A nanobody against the N-terminal domain of Lawsonia intracellularis RimO

The target is the MTTase N-terminal domain of RimO, the ribosomal protein uS12 methylthiotransferase, from Lawsonia intracellularis.

Target sequence: LRCHAISLGCPKNRVDTERLLGSLGIPLTFIDYPNNADFVFINTCSFIHTAVQESVNTILQLVADVEELSEKPFIIVAGCFVGRYGEKILKKDIPEVDLWLDNKEIESWNEQILLALN

Starting nanobody (VHH): QVQLVESGGGVVQPGRSLRLSCAASGFTYEPSWMGWYRQAPGKQRELVARILNLIGGTNYADSVKGRFTISRDNSKNTMYLQMNSLKPEDTAVYYCAAGVSRGPSYDEMHWGQGTQVTVSS

Structure prediction before any mutation:
């Protein structure tokens, strides 16, 4: 599977994102653009430096970038932004995101991702 | 059914301002989001600005940040785009858009017919 990964905040989040996705036990190729990706993963796990506006901008820009593609990637958004608002509100406001992963449920992220991708 | 009607477009000189309005009607429920897209001749339609209903967050294209402001007046069911410091590259047909999603229902995206904005000397 081809994955486009976006990590907000510090370099630690990038490393954490790559380690998490690498632990899925499926062959992944990381690509630099959402075009031709099977899924996109946006990690918002940075409370100290997270701006709500930055998270909204990143998510909505990604949604806009893939809107015109004939084959849209599966969109996963995880982390502190999700924990702040909750999946119920986020699904109503941004219905284009396919999976919201609350940072309080990080222990189950691998299971949820594998289930959704199948 | 759902109707989005844009107004406020026109021809202006660079550096001037315009305010676009989008009057929405026919919604049973408020949209999840509303936004402005634009399409210049020979280009793909691009997102200009989007505003979320519950979170209240906004998103802007990089090319308009600091110059354009999206806002919404829920009492009038109207969305606005304040466009300041207009440039020739802002020339396009501007479309009002709204998204509605209801769980197992398919996502619905509604579009206005567009209003022309032309920025030229």
């Amino acid at each position: 599977l081809r994955c486009h990964a976006i990590s907000l905040g510090c370099p630690k989040n990038r490393v954490d994102t790559e380690r998490l996705l690498g632990s899925l036990g499926i062959p992944l190729t990381f690509i630099d653009y959402p075009n031709n990706a099977d899924f996109v993963f946006i990690n918002t796990c940075s409370f100290i430096h997270t701006a709500v506006q930055e998270s909204v901008n990143t998510i909505l820009q990604l949604v806009a970038d893939v809107e015109e593609l004939s084959e849209k990637p599966f969109i996963i958004v995880a982390g502190c932004f999700v924990g702040r608002y909750g999946e119920k509100i986020l699904k109503k406001d941004i219905p284009e995101v396919d999976l919201w992963l609350d940072n309080k449920e990080i222990e189950s992220w691998n299971e949820q991702i594998l289930l959704a991708l199948n | 059914q759902v109707q989005l009607v844009e107004s406020g477009g026109g021809v202006v000189q660079p550096g001037r301002s315009l305010r676009l309005s989008c009057a929405a009607s026919g919604f049973t429920y408020e949209p999840s989001w509303m936004g402005w897209y634009r399409q210049a001749p020979g280009k793909q339609r691009e997102l200009v600005a989007r505003i979320l209903n519950l979170i209240g967050g906004t998103n802007y294209a990089d090319s308009v940040k600091g110059r354009f402001t999206i806002s919404r007046d829920n009492s009038k069911n109207t969305m606005y785009l304040q466009m300041n410091s207009l440039k020739p590259e802002d020339t396009a047909v501007y479309y009002c858009a709204a998204g509605v999603s209801r769980g197992p229902s398919y996502d619905e995206m509604h579009w206005g017919q567009g209003t022309q904005v032309t920025v030229s000397s």

The site combines a mostly helical stretch of the target from V52 to E68 with a helix and loop from Y85 to E96. Hydrophobic residues, including V56, L60, Y85, I89, I94 and P95, lie among K92 and the acidic E67, E68, D93 and E96.

Nothing here has been assayed; all structures and binding effects are computed. Numbering is sequential along each chain, not by an antibody scheme. All substitutions are in the binder, and each variant is built on and compared with the template, the best design so far.

S32R/L54R replaces a CDR1 serine that hydrogen-bonds to the target's K92 backbone and a CDR2 leucine lying against I89, K92 and D93. The predicted consequence is weaker binding. The complex cannot be modelled reliably; arginine may be too long at either position, or unwelcome beside K92.

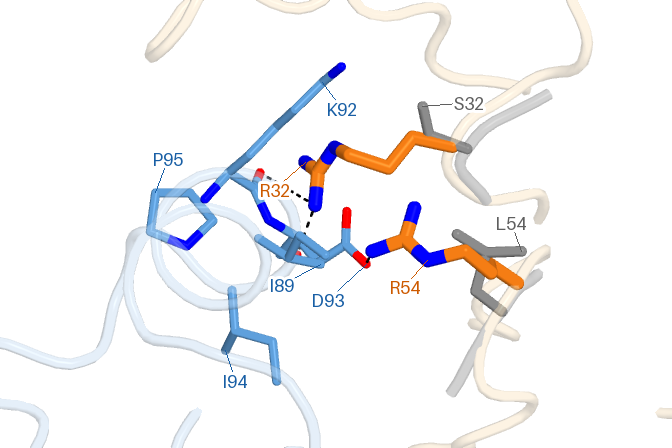
S32R/L54R near target K92 and D93, with the old binder overlaid on the new pose, old side chains gray, new ones orange and target residues blue. Each close-up shows one of several predicted models, with close polar atoms joined by dashes; the text counts only contacts that most of the models share.

D107I changes a CDR3 aspartate that rests on target P95. Next to the template, this variant is predicted to bind worse. Its placement is uncertain, so the contacts offer no explanation.

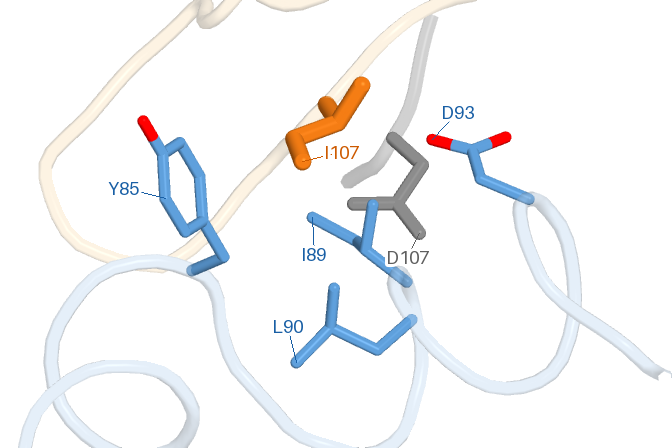
D107I with target Y85, I89, L90 and D93, the old binder overlaid on the new pose.

L54I alters the leucine against target I89, K92 and D93. In the model, it seems to help binding, and the variant becomes the template. Isoleucine keeps those contacts and the backbone hydrogen bond to D93, while binder W33 loses its hydrogen bond to target E96 and binder S101 leaves P95. The contacts do not explain the gain, though branching nearer the backbone may suit the loop.

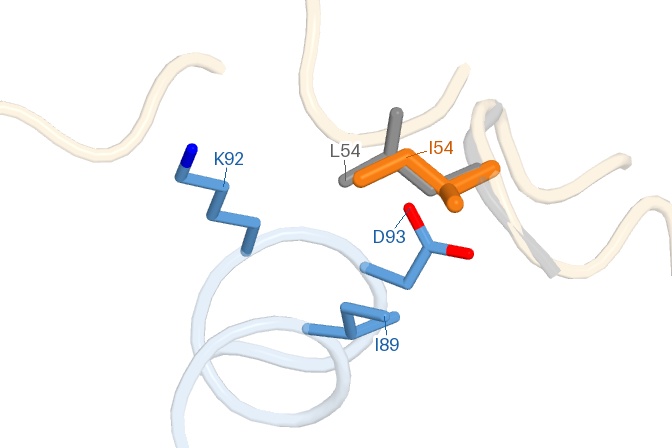
L54I beside target I89, K92 and D93.

N53R/I54Y/D107W changes that isoleucine, a CDR2 neighbor that grazes target D93, and the aspartate on target P95. The resulting binder is expected to stick far less well than the template. No dependable pose emerges. Three enlarged side chains may crowd the interface, but none can be singled out.

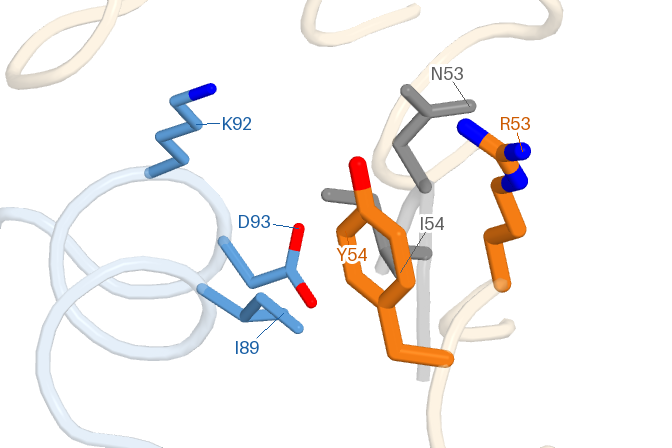
I54Y and N53R near target I89, K92 and D93.

W33K/L52H/I54N replaces a CDR1 tryptophan skimming target D93, P95 and E96, a CDR2 leucine against L60, D93 and I94, and the isoleucine against I89. Predicted binding worsens sharply. The geometry is unresolved, but polar side chains plausibly cover this hydrophobic patch poorly.

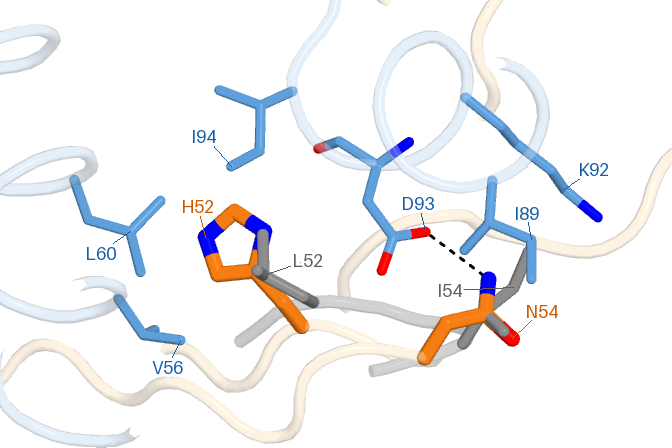
I54N and L52H near target L60, I89, D93 and I94.

S32Q/W33Q/I54D changes the serine bonded to target K92, along with the same tryptophan and isoleucine. Compared with the template, the variant binds far worse in the model. It has no trustworthy pose. One possible cost is putting aspartate near the target's own D93.

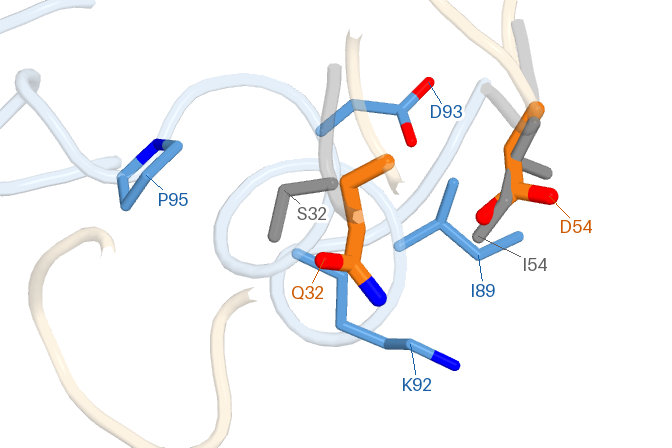
I54D and S32Q near target I89, K92, D93 and P95.

S101L enlarges a CDR3 serine that has no persistent target contact in this template. It seems to hurt predicted binding. The leucine reaches target K92, and binder L47 gains contact with target A64, so the added contacts leave the loss unexplained.

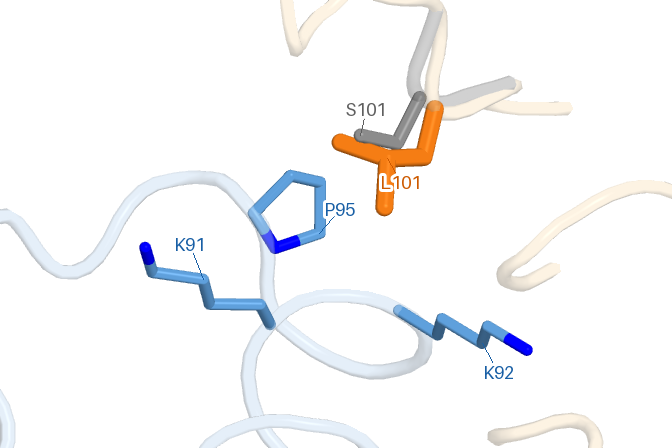
S101L beside target K91, K92 and P95.

S32R/S101V changes the serine bonded to target K92 and that free CDR3 serine. This binder is predicted to hold the target far more weakly than the template. Its pose is doubtful. Both variants carrying S32R fare poorly, suggesting limited room there, although neither isolates it.

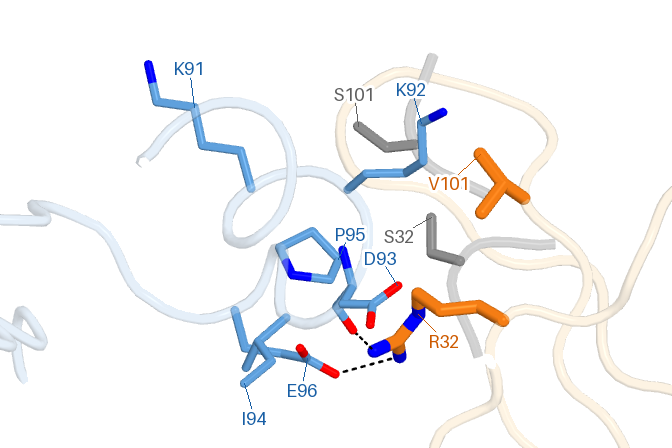
S32R/S101V near target K92, D93, P95 and E96.

I54W/G57Q replaces the isoleucine against target I89, K92 and D93 and a CDR2 glycine that brushes V56. The computed effect is a decline in binding. Glutamine reaches target V52 and the framework gains contacts with E68, including a salt bridge, but tryptophan loses I89. That hydrophobic contact may matter more than the additions.

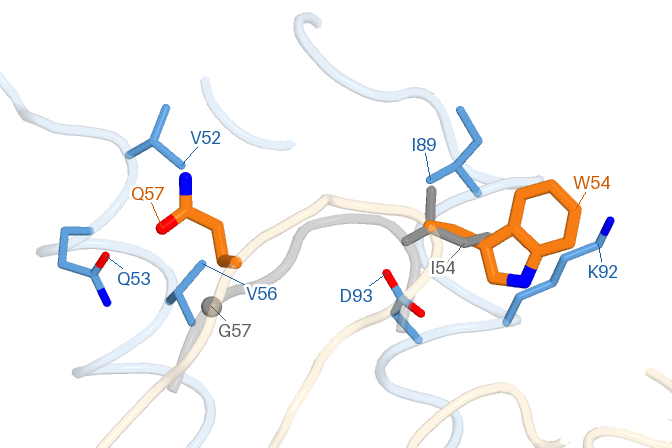
I54W/G57Q near target V52, V56, I89, K92 and D93.

S32E/G57L alters the serine bonded to target K92 and the glycine near V56. Relative to the template, predicted binding is far worse. No reliable arrangement is found. Position 32 has now carried long positive, neutral and negative side chains in losing combinations, which points tentatively to size.

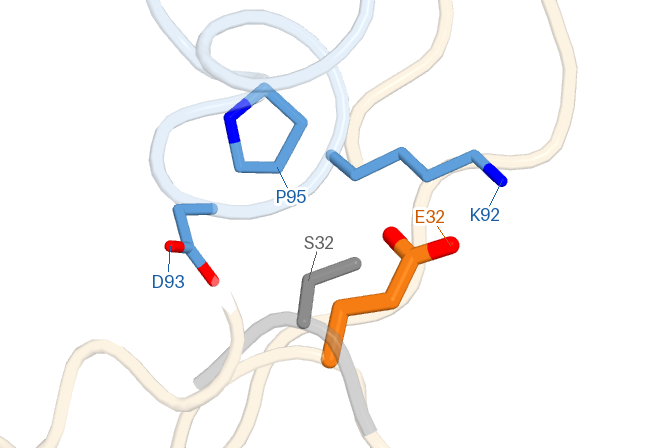
S32E beside target K92, D93 and P95.

I55L/G57I changes a CDR2 isoleucine against target Y85 and D93, plus the same glycine. The pair appears to help modelled binding and is carried forward. Binder L55 contacts target Y85 and I89 and retains its backbone bond to D93, while I57 covers target V56 and Y85. Binder W33 regains its bond to E96 and S101 its contact with P95, although D107 now sits near the like-charged E96. Fuller hydrophobic coverage probably accounts for the gain, with credit belonging to the pair.

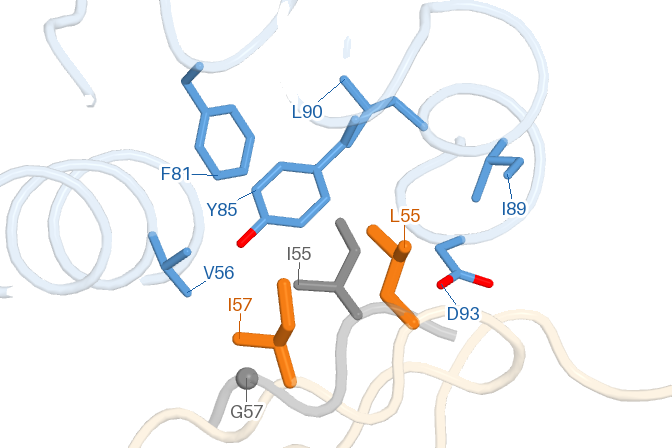
I55L/G57I near target V56, Y85, I89 and D93.

L55D/V100G/D107W replaces the new leucine on target Y85 and I89, a CDR3 valine without lasting contact, and the aspartate beside P95 and E96. The binder bearing these is expected to stick far worse than the template. Its placement is unreliable; a carboxylate between hydrophobic residues and target D93 is one likely penalty.

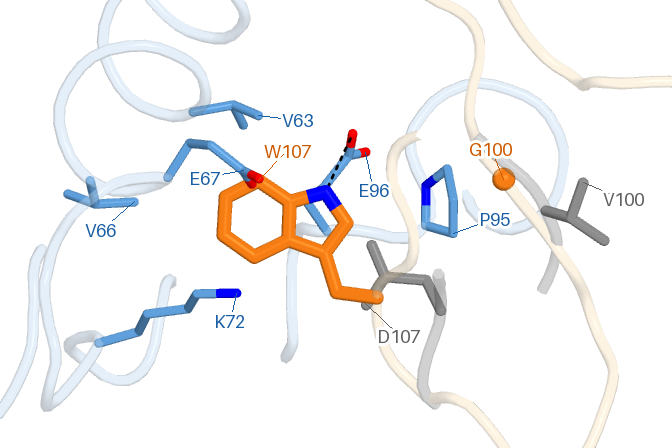
D107W and V100G near target V63, E67, P95 and E96.

N53I changes the asparagine that grazes target D93. Predicted binding holds about level, and the template stays. Isoleucine is equally peripheral, which may explain the tolerance, while contacts elsewhere are both gained and lost.

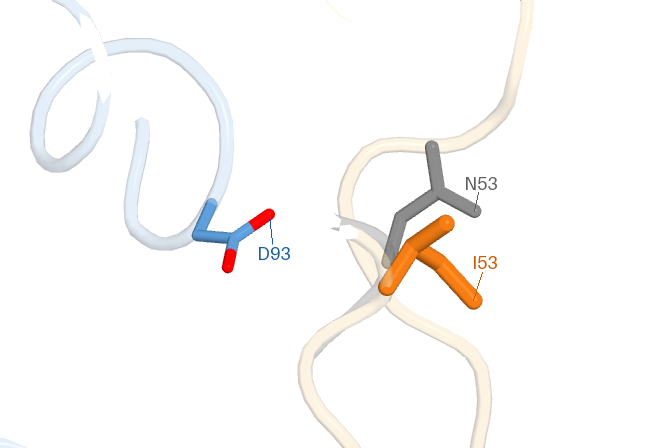
N53I beside target D93.

S101L/G103D/P104G changes three CDR3 residues, of which only the serine steadily touches the target, at P95. Next to the template, the variant is predicted to bind better, and it takes over that role. Binder L101 lies against target K92 and P95, Y106 gains P95 and E96, and E30 forms a salt bridge with K92. Some contacts lapse, including binder D107 on P95. D103 and G104 make no stable contact, yet S101L alone is unfavorable on an earlier template. They may let the loop settle differently, though the intervening CDR2 changes could also matter.

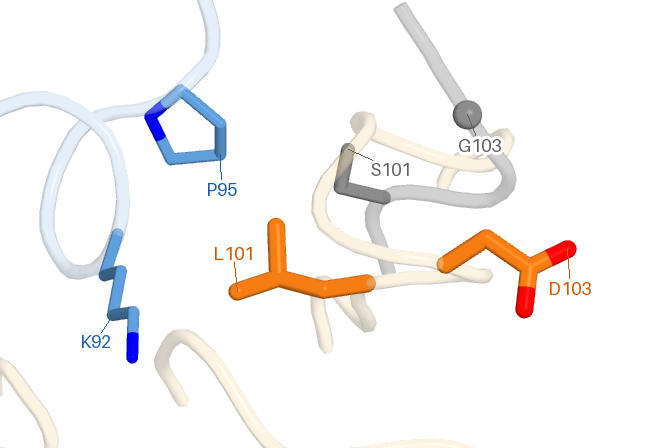
S101L and G103D with target K92 and P95.

G99A/Y106R replaces a CDR3 glycine with no regular contact and the tyrosine on target P95 and E96. In the model, it seems to hurt binding badly. Alanine only skims E96, and arginine finds no steady partner despite the nearby acid. The salt bridges from binder E30 and R50 disappear. Losing the aromatic ring against proline is a likely cause, though alanine may contribute.

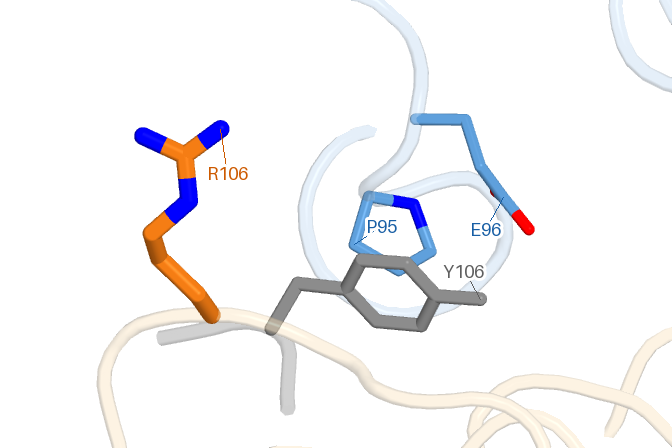
Y106R beside target P95 and E96.

L52K/I54W/I57L changes the CDR2 residues resting on target D93 and I94, on I89, K92 and D93, and on V56, respectively. This binder is predicted to attach far more weakly than the template. Lysine gains a salt bridge to target E96 and leucine keeps V56, but tryptophan again loses I89. The pose shifts, breaking the bonds from binder E30 and S32 to K92. The new charge pairing apparently cannot repay the disturbed fit.

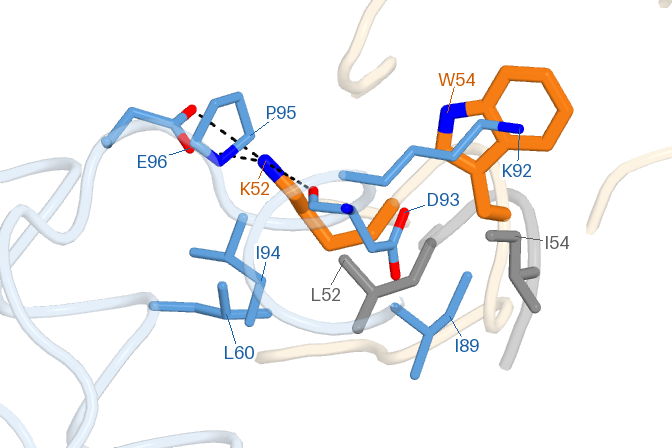
L52K and I54W near target L60, I89, D93 and E96.

N53I, now on the current template, again replaces the asparagine at the edge of target D93. Computed binding is about unchanged, and the substitution is not kept. A backbone hydrogen bond to D93 appears while binder E30 loses its salt bridge, possibly an even trade.

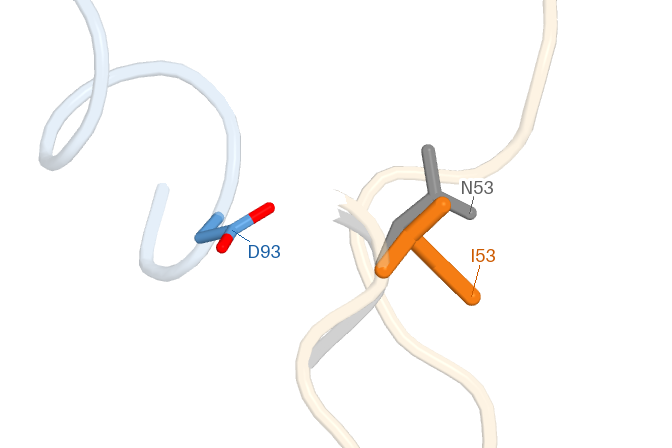
N53I with target D93.

N53I/V100T changes that asparagine together with the CDR3 valine that lacks a steady partner. The variant is predicted to bind about as well as the template, which remains in place. Isoleucine only brushes target D93 and threonine engages nothing consistently, suggesting that neither side chain contributes much directly.

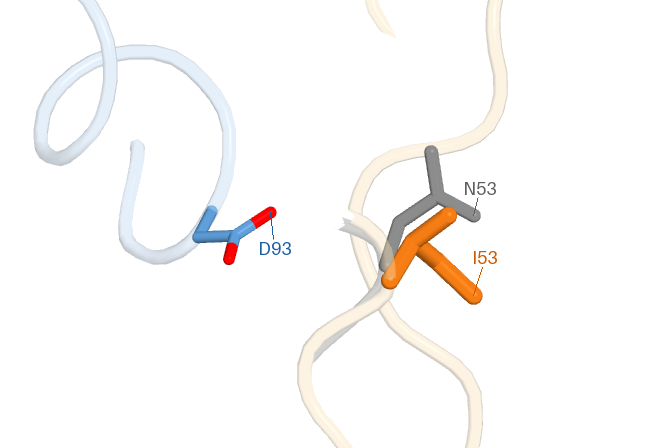
N53I near target D93 in the N53I/V100T variant.

The best design overall carries L54I/I55L/G57I/S101L/G103D/P104G. It is predicted to bind far better than the start, with a confidently modelled interface.

Final sequence: QVQLVESGGGVVQPGRSLRLSCAASGFTYEPSWMGWYRQAPGKQRELVARILNILGITNYADSVKGRFTISRDNSKNTMYLQMNSLKPEDTAVYYCAAGVLRDGSYDEMHWGQGTQVTVSS

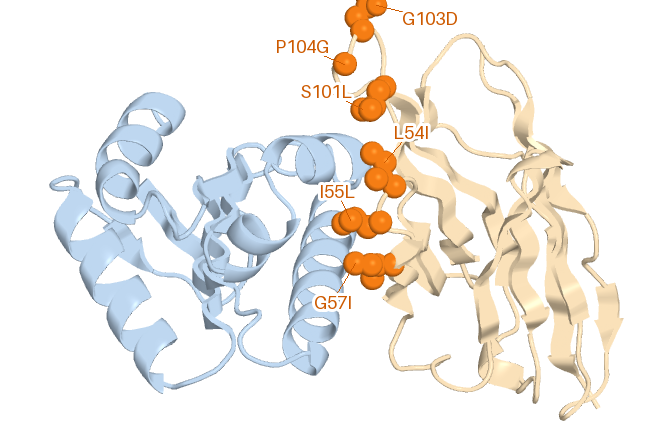
The whole final complex, with the target pale blue, the binder pale orange and side chains that differ from the start as orange spheres.

The predictions favor a binder with medium-sized aliphatic side chains in CDR2: L52 against target I94, I54 against I89 and K92, L55 against Y85 and I89, and I57 against V56. The backbones at binder positions 54 and 55 hydrogen-bond to target D93. In CDR3, they favor L101 and an aromatic Y106 around target P95, accompanied by D103 and G104. Binder position 32 appears to want a small side chain able to bond to the K92 backbone.

Polar contacts surround this core, from binder E30 to target K92, W33 and R50 to E96, Y37 to E67, and R45 to E68, though none is tested by a substitution of its own. Binder positions 53 and 100 tolerate isoleucine and threonine, respectively, without predicted gain.

The predictions disfavor D107I and combinations that put long side chains at 32, aromatic or polar ones at 54, polar or charged ones at 52 or 55, or arginine at 106, although individual blame within those combinations is uncertain. Despite the acidic site, every variant adding lysine or arginine is predicted to bind worse, so close hydrophobic fit looks more useful here than extra positive charge.